An antibody Fv against the helical face of an outer membrane efflux protein

A lysine stands out on the helical face of this target, an outer membrane efflux protein from Bacteroidales, where acidic side chains of the starting antibody converge on it. VH covers this charged region, while VL lies across a neighbouring stretch rich in tyrosine and leucine. All structures and outcomes here are computed rather than measured.

The target sequence is: MVRLSQNIEEQRVQQIKVNVRTAYLRHHEALQQVEALKLSVKQAEENYRIMQNRYLNQLAILTDLLDANSVRLNAELQLTSARTRVIYTYYQLERACGRL

The starting Fv is: VH: DVQLQESGPSLVKPSQTLSLTCSVTGDSITYDGWSWIRKFPGNRLEYMGYVDYDGNAYYNPSLKSRISITRDTSKNQYYLDLNSVTTEDTATYYCANEDLDYWGQGTLVTVSA VL: DIVLTQSPATLSVTPGNSVSLSCRASQSVHTILHWYQQKSHESPRLLIKFGDTRMSGIPSRFSGSGSGTDFTLSINSVETEDFGMYFCQQSTPFTATFGGGTKLEIK

Predicted structure:
Amino acid sequence: MVRLSQNIEEQRVQQIKVNVRTAYLRHHEALQQVEALKLSVKQAEENYRIMQNRYLNQLAILTDLLDANSVRLNAELQLTSARTRVIYTYYQLERACGRL
Amino acid sequence: DVQLQESGPSLVKPSQTLSLTCSVTGDSITYDGWSWIRKFPGNRLEYMGYVDYDGNAYYNPSLKSRISITRDTSKNQYYLDLNSVTTEDTATYYCANEDLDYWGQGTLVTVSA
Amino acid sequence: DIVLTQSPATLSVTPGNSVSLSCRASQSVHTILHWYQQKSHESPRLLIKFGDTRMSGIPSRFSGSGSGTDFTLSINSVETEDFGMYFCQQSTPFTATFGGGTKLEIK
Repeated sequence: MVRLSQNIEEQRVQQIKVNVRTAYLRHHEALQQVEALKLSVKQAEENYRIMQNRYLNQLAILTDLLDANSVRLNAELQLTSARTRVIYTYYQLERACGRL
Repeated sequence: DVQLQESGPSLVKPSQTLSLTCSVTGDSITYDGWSWIRKFPGNRLEYMGYVDYDGNAYYNPSLKSRISITRDTSKNQYYLDLNSVTTEDTATYYCANEDLDYWGQGTLVTVSA
Repeated sequence: DIVLTQSPATLSVTPGNSVSLSCRASQSVHTILHWYQQKSHESPRLLIKFGDTRMSGIPSRFSGSGSGTDFTLSINSVETEDFGMYFCQQSTPFTATFGGGTKLEIK
């Protein structure tokens, strides 16, 4: 009876550790995704600026400029979504740690 | 590359409002969050707060009744207002992005009668 | 509510020797702890991210270790340009806290 109670408590501790590890990994991945998408936005902005210059010098057509702008806007939306996931995964980690 | 530059008065009288501007170049301020940090004499750093990518502000609880952080996306600038200053608010003030990997040069603000 | 305690407050070292700087958190920050260097008249410079990840351009003599509450910044074979202040920092999505700093000075 005492031995069974000790085994149940030890199993509960191990499950808490797994839950915290999982929540931490998801949060860490979310942070990394934001960093990567910040770079993606910067690259899309640079490409948009390059295409603006080509358009002004008659080396590109309006459709090329609009396409570059659409890529830039989509990258911005992806970054916004990733930032929301950072907040969500942070609260999941805090819940797993028992701090919420 | 992103560059940040603080501007504002170097001397402020007690009980007045300290107002600083951070001008951001090389990126739109709508793509990141933007922080204010200060360093006191004696090398202690204090995180004051930030404004996020959506324009929502978050403040250090020790300053919450006195601090305001706002931005102007059309000027690519964000601002610090610290009300009711005392000599204890004398510090070098830094602007930085939310991840604190890009910092301005810092501006010394002295609060003195 | 997280307090970061750095020790020692001042560390005197002869160039060429190695040192370790300590940062202790009042509660677990997992691996979300960062190290900064600030030399006189300069802005803070990010050295180490997430406890152990050296930033691009940072010399390999700098390394970080630790997780949870106890973190260490190690400098192998200190060079004269390494003297200055060192801060640890943790952040949440809403705020950040800094340690009190360690001053690294020539012995």

Numbering runs sequentially along each chain, not by an antibody scheme. Binder residues carry the prefix VH or VL, and unprefixed residues, such as that lysine, K38, belong to the target. Each step edits the incumbent, the best design so far.

Step 1 combines VH S28E, at a serine grazing E45, with VL I32L, at an isoleucine just reaching Y24, H27 and L31. Compared with the incumbent, the variant shows a large loss of predicted affinity. No reliable complex emerges. The glutamate may be repelled by E45, or leucine's different branching may fit poorly.

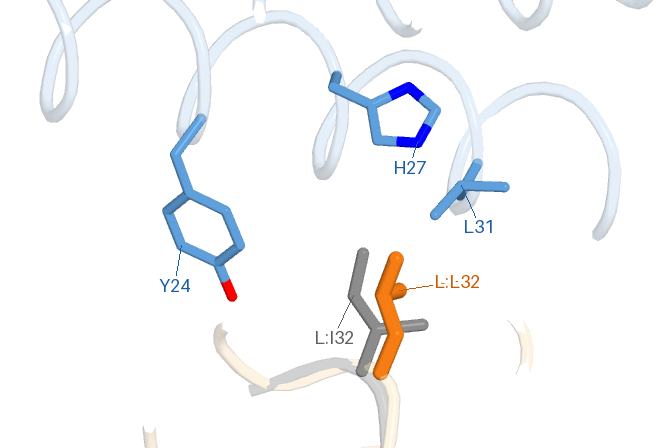
VL I32L is overlaid on the incumbent's pose, with the old side chain gray, the new one orange and target Y24, H27 and L31 blue. These views use one predicted model apiece and draw its polar contacts as dashes; the text follows the consensus of the predictions, so the two can differ.

Step 2 makes VH Y53N, VL F50I and VL F94Y. The original rings rest, respectively, against T80 and R83, H28 and L31, and Y90 and Y91. The edits are predicted to disfavor binding. The new contacts are uncertain, but giving up rings plausibly reduces the surface buried.

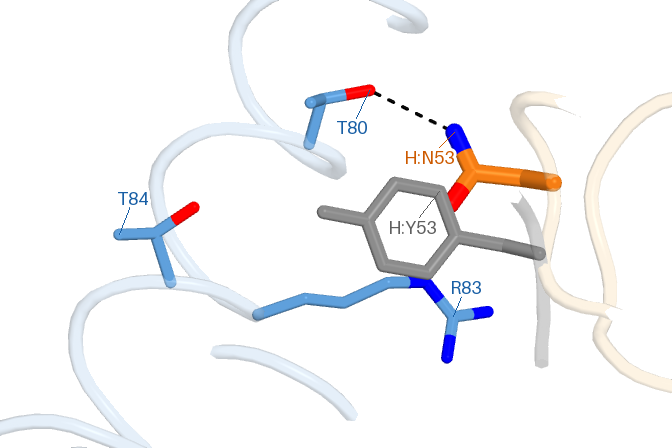
VH Y53N is shown with T80, R83 and T84.

Step 3 pairs VL I32L, near Y24, with VH Y31W. The VH tyrosine lies against V41, hydrogen-bonds to E45 and E76, and reaches R83 through its backbone. Modelled against the target, the variant loses much affinity. Its placement is unresolved; tryptophan's bulk and missing hydroxyl could matter, as could the leucine.

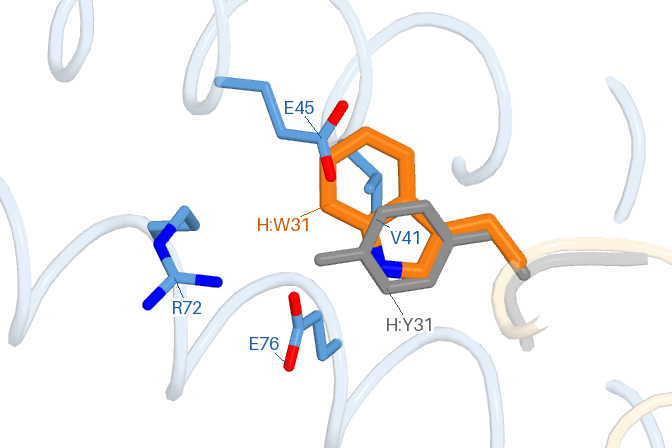
VH Y31W is overlaid on the incumbent's pose near V41, E45 and E76.

Step 4 introduces VH G33N, at a glycine skimming R83, and VH D99N, at an aspartate that pairs with K38 but sits near the like-charged E35. The variant is expected to bind far more loosely, and has no dependable pose. Losing the salt bridge may outweigh any relief from repulsion, and the glycine's position may lack room.

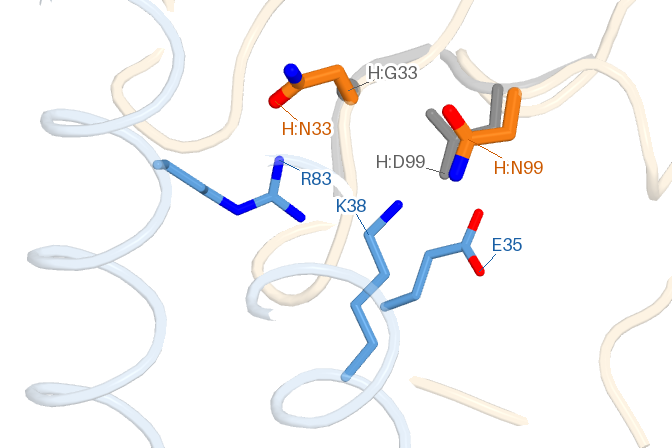
VH D99N and VH G33N are overlaid on the incumbent's pose near E35, K38 and R83.

Step 5 makes VH D27M, at an aspartate near the acidic E45, and VL P93W, at a proline resting on Y90. The prediction is a much worse binder, with no settled placement. Tryptophan could crowd Y90 or alter a loop that proline holds in shape.

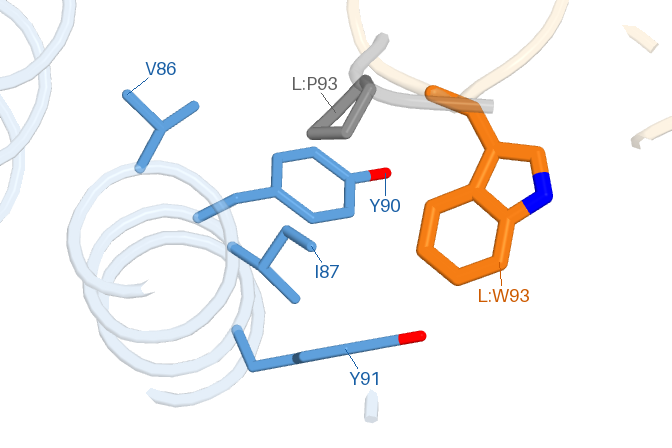
VL P93W is overlaid on the incumbent's pose near V86, I87, Y90 and Y91.

Step 6 applies VH E98L and VH D99E. Both original acids form salt bridges with K38, and VH E98 also engages R83. In silico, the edits should sharply lower affinity. Contacts cannot be assigned, but leucine cannot pair with a basic residue, and a longer acid next door seems not to compensate.

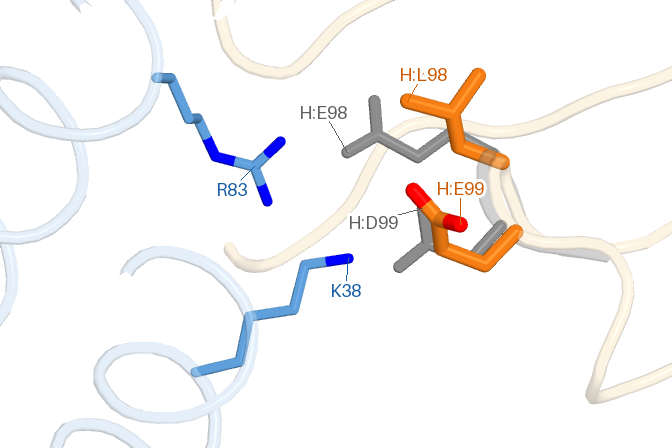
VH E98L and VH D99E are overlaid on the incumbent's pose near K38 and R83.

Step 7 combines VH D27E, near E45, with VH Y31P, replacing the ring that meets V41, E45 and E76. Relative to the incumbent, predicted affinity rises, and both edits are carried forward. VH E27 forms a salt bridge with K42, while VH P31 nestles against V41 and K42 and keeps the backbone bond to R83. Elsewhere, VL P93 gains V86, VH D32 loses its bridge to R83, and VH Y53 leaves T80 and R83. The longer acid may help by reaching a complementary charge, though its effect is inseparable from the proline's.

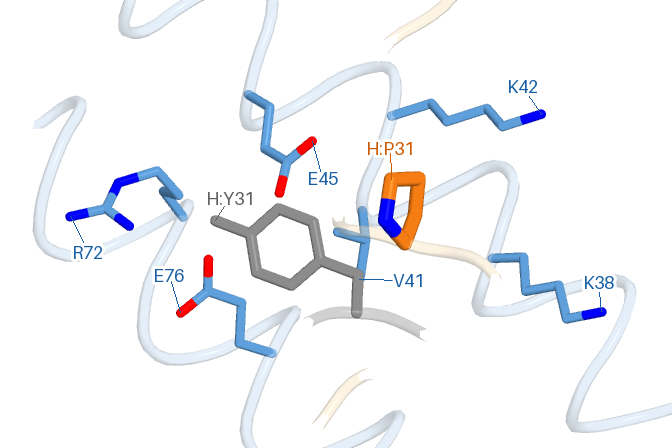
VH Y31P is shown with V41, K42, E45 and E76.

Step 8 makes VH E27A, at the partner of K42, and VL F50H, at the ring covering H28 and L31. These edits strongly disfavor modelled binding and leave the pose in doubt. Alanine cannot keep the salt bridge, and the more polar histidine probably suits L31 less well.

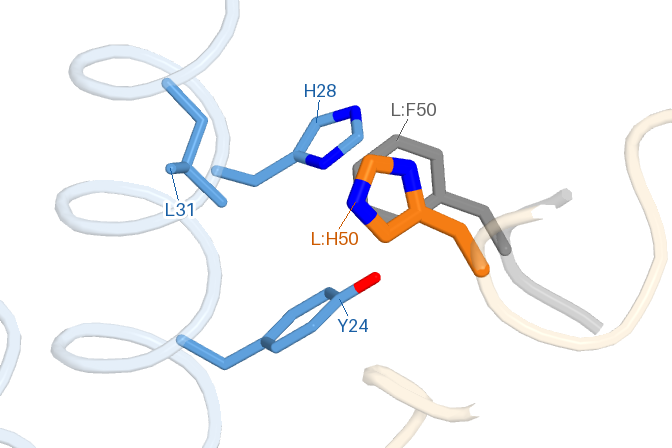
VL F50H is shown with Y24, H28 and L31.

Step 9 introduces VL F50M and VL F94P, at the phenylalanines facing H28 and L31, and Y90 and Y91. Assessed against the target, the variant suffers a large computed loss in affinity. It finds no clear pose, perhaps because neither replacement offers a broad aromatic face.

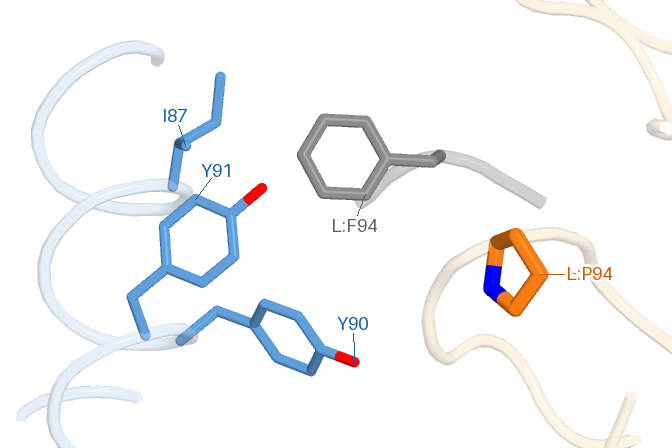
VL F94P is overlaid on the incumbent's pose near I87, Y90 and Y91.

Step 10 brings together VH P31M, VH D32V and VH D99V. The proline touches V41 and K42, and both aspartates pair with K38. Binding is predicted to be much looser. No trustworthy geometry results, but the valines would deprive the lysine of much of its countercharge.

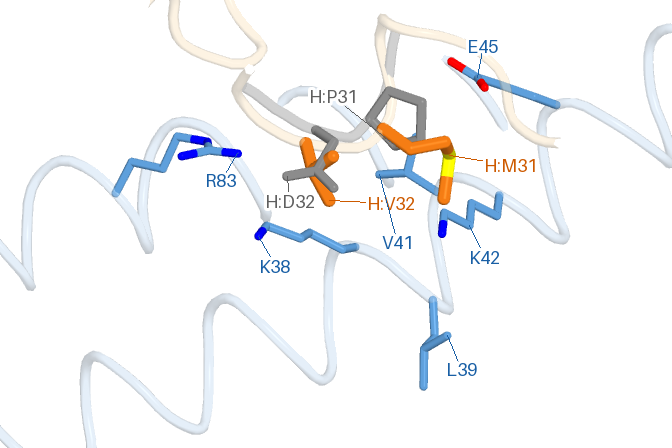
VH P31M and VH D32V are overlaid on the incumbent's pose near K38, V41, K42 and R83.

Step 11 makes VH P31Q, beside V41 and K42, and VH D32Q, at an acid paired with K38. This is expected to be a far poorer binder. Its contacts are undetermined, though a neutral amide may be an inadequate substitute for the charge.

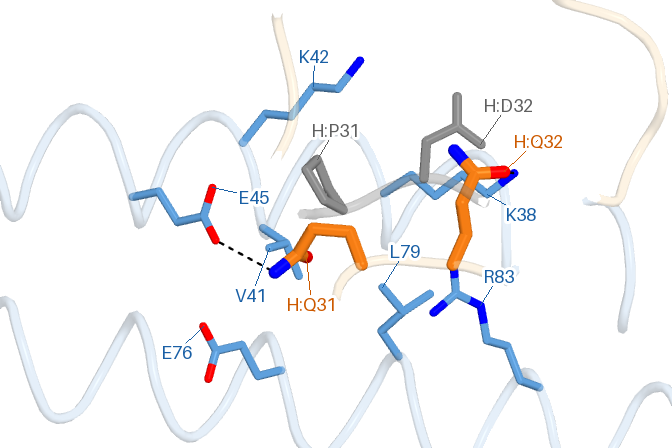
VH P31Q and VH D32Q are shown with K38, V41, K42 and R83.

Step 12 applies VH T30K, VL T31R and VL I32L. The threonines hydrogen-bond to E45 and Y24, respectively, and both VL residues lean on Y24. By computation, affinity should fall steeply. The pose is unreliable, so crowding around Y24 by arginine or leucine is only a possibility.

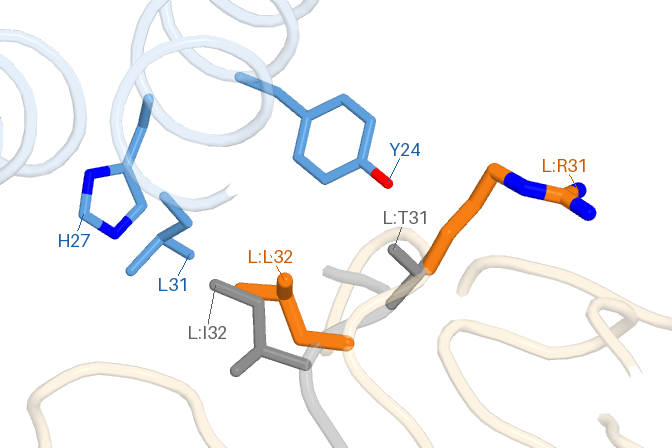
VL T31R and VL I32L are shown with Y24, H27 and L31.

Step 13 pairs VH D32N, facing K38, with VL I32L, facing Y24. Against the incumbent, the variant shows a large drop in predicted affinity, and no convincing complex forms. Both edits preserve size, which suggests that charge, branching or both are responsible.

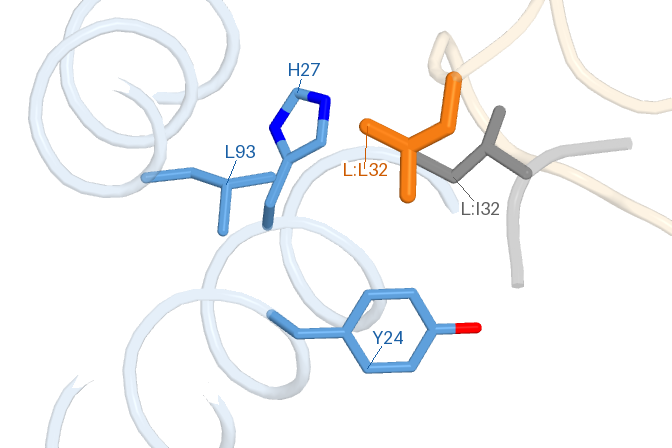
VL I32L is shown with Y24, H27 and L93.

Step 14 makes VH Y53H, VH E98Y and VL H30D. The tyrosine currently meets E76 and L79, the glutamate bridges K38 and R83, and the histidine lies against Y24 and L93. Together the edits are predicted to disfavor binding heavily. The pose is ill defined; lost salt bridges and a charge placed against a hydrophobic patch are both plausible costs.

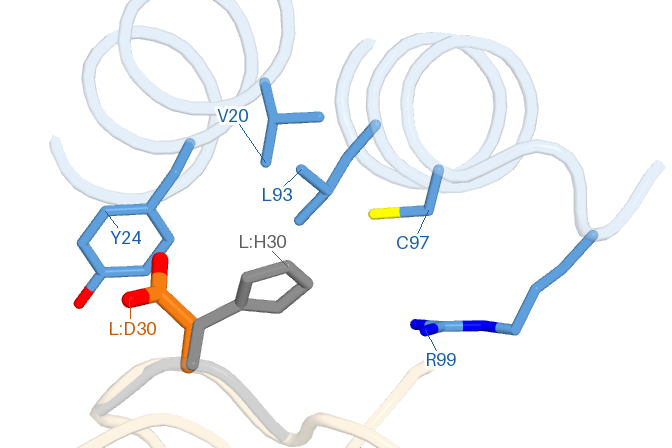
VL H30D is overlaid on the incumbent's pose near V20, Y24, L93 and R99.

Step 15 combines the reversion VH P31Y with VH Y53W and VL T92N. The proline contacts V41 and K42, the outgoing tyrosine E76 and L79, and the threonine Y90. Modelled against the target, the variant gains affinity and becomes the incumbent. VH Y31 spreads over V41, E45, E76 and L79 and hydrogen-bonds to E76, while VH W53 settles on T80 and R83. VL N92 stays on Y90, and VL P93 loses V86. Since tyrosine was given up in an earlier gain, the indole lying against arginine is an attractive explanation, but it is not tested alone.

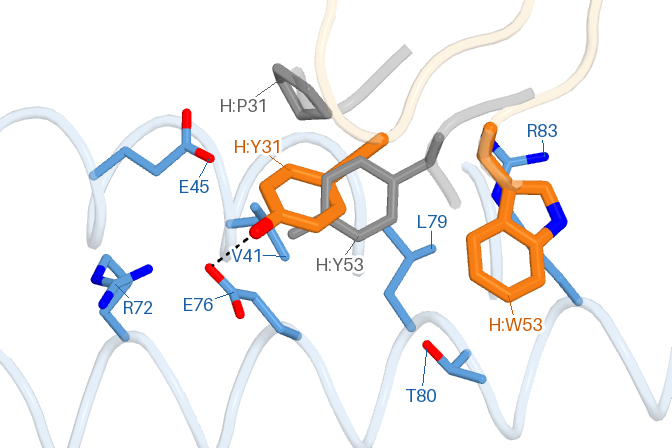
VH P31Y and VH Y53W are shown with V41, E45, E76, L79, T80 and R83.

Step 16 makes VH Y31I, at the ring spanning V41, E45, E76 and L79, and VL T31G, at the threonine hydrogen-bonded to Y24. The variant is predicted to bind more tightly, and both edits are kept. VH I31 fits against K38, V41 and K42 and retains the backbone bond to R83, whereas VL G31 hardly reaches Y24. VH D32 now presses against K38, and VL P93 against I87. Isoleucine may suit the valine and the lysines' hydrocarbon stems, although glycine could also help by relaxing its loop.

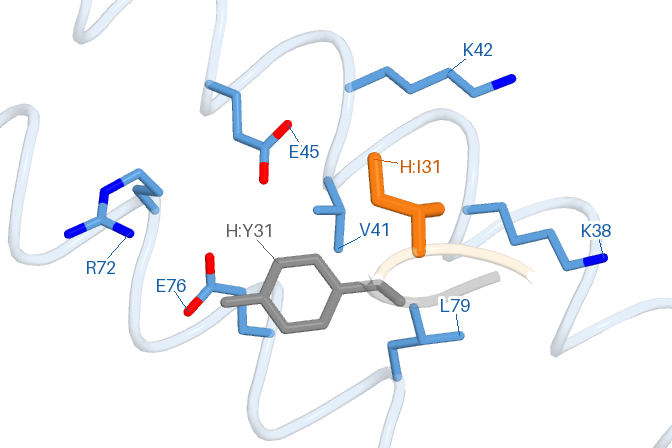
VH Y31I is shown with K38, V41, K42, E45 and E76.

Step 17 introduces VH D32P, at the acid held against K38, and VH W53F, at the indole on R83. The computed result is a much weaker binder. VH P32 only brushes K38 and R83, while VH F53 rests on T80 and R83. VH I31 adds contact with E45 and VL H30 gains hydrogen bonds to H28 and E94, but VL I32 leaves Y24. The missing salt bridge is a likely cost that the new contacts apparently cannot offset.

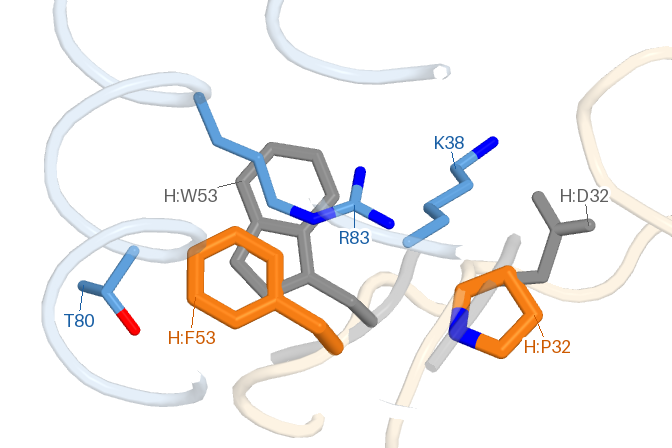
VH W53F and VH D32P are shown with K38, T80 and R83.

The best design overall is that of step 16, which is predicted to bind far better than the start. It differs from the start by VH D27E, VH Y31I, VH Y53W, VL T31G and VL T92N.

Its sequence is: VH: DVQLQESGPSLVKPSQTLSLTCSVTGESITIDGWSWIRKFPGNRLEYMGYVDWDGNAYYNPSLKSRISITRDTSKNQYYLDLNSVTTEDTATYYCANEDLDYWGQGTLVTVSA VL: DIVLTQSPATLSVTPGNSVSLSCRASQSVHGILHWYQQKSHESPRLLIKFGDTRMSGIPSRFSGSGSGTDFTLSINSVETEDFGMYFCQQSNPFTATFGGGTKLEIK

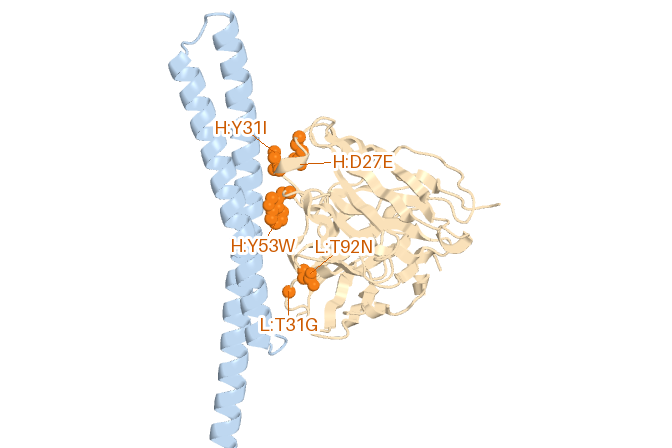
The final complex is shown with the target pale blue, the binder pale orange and the side chains that differ from the start as orange spheres.

Because no edit is tested alone, the target's preferences remain inferences. The predictions most consistently favor acids at VH 32, 98 and 99 around K38, with VH E98 also engaging R83. They also favor a glutamate at VH 27 that can reach K42, and a large aromatic at VH 53 against R83. VH 31 accommodates tyrosine, proline or, in the best design, isoleucine, each covering V41 while the backbone bonds to R83.

On the VL side, the predictions favor keeping VL H30 and VL I32 against Y24, VL F50 over H28 and L31, and VL P93 and VL F94 around Y90. Glycine is acceptable at VL 31, as is asparagine at VL 92. They weigh against neutralizing the acids around K38, even with similarly shaped amides, against replacing the VL phenylalanines at the interface, and against VL I32L, which accompanies a large predicted loss every time it appears.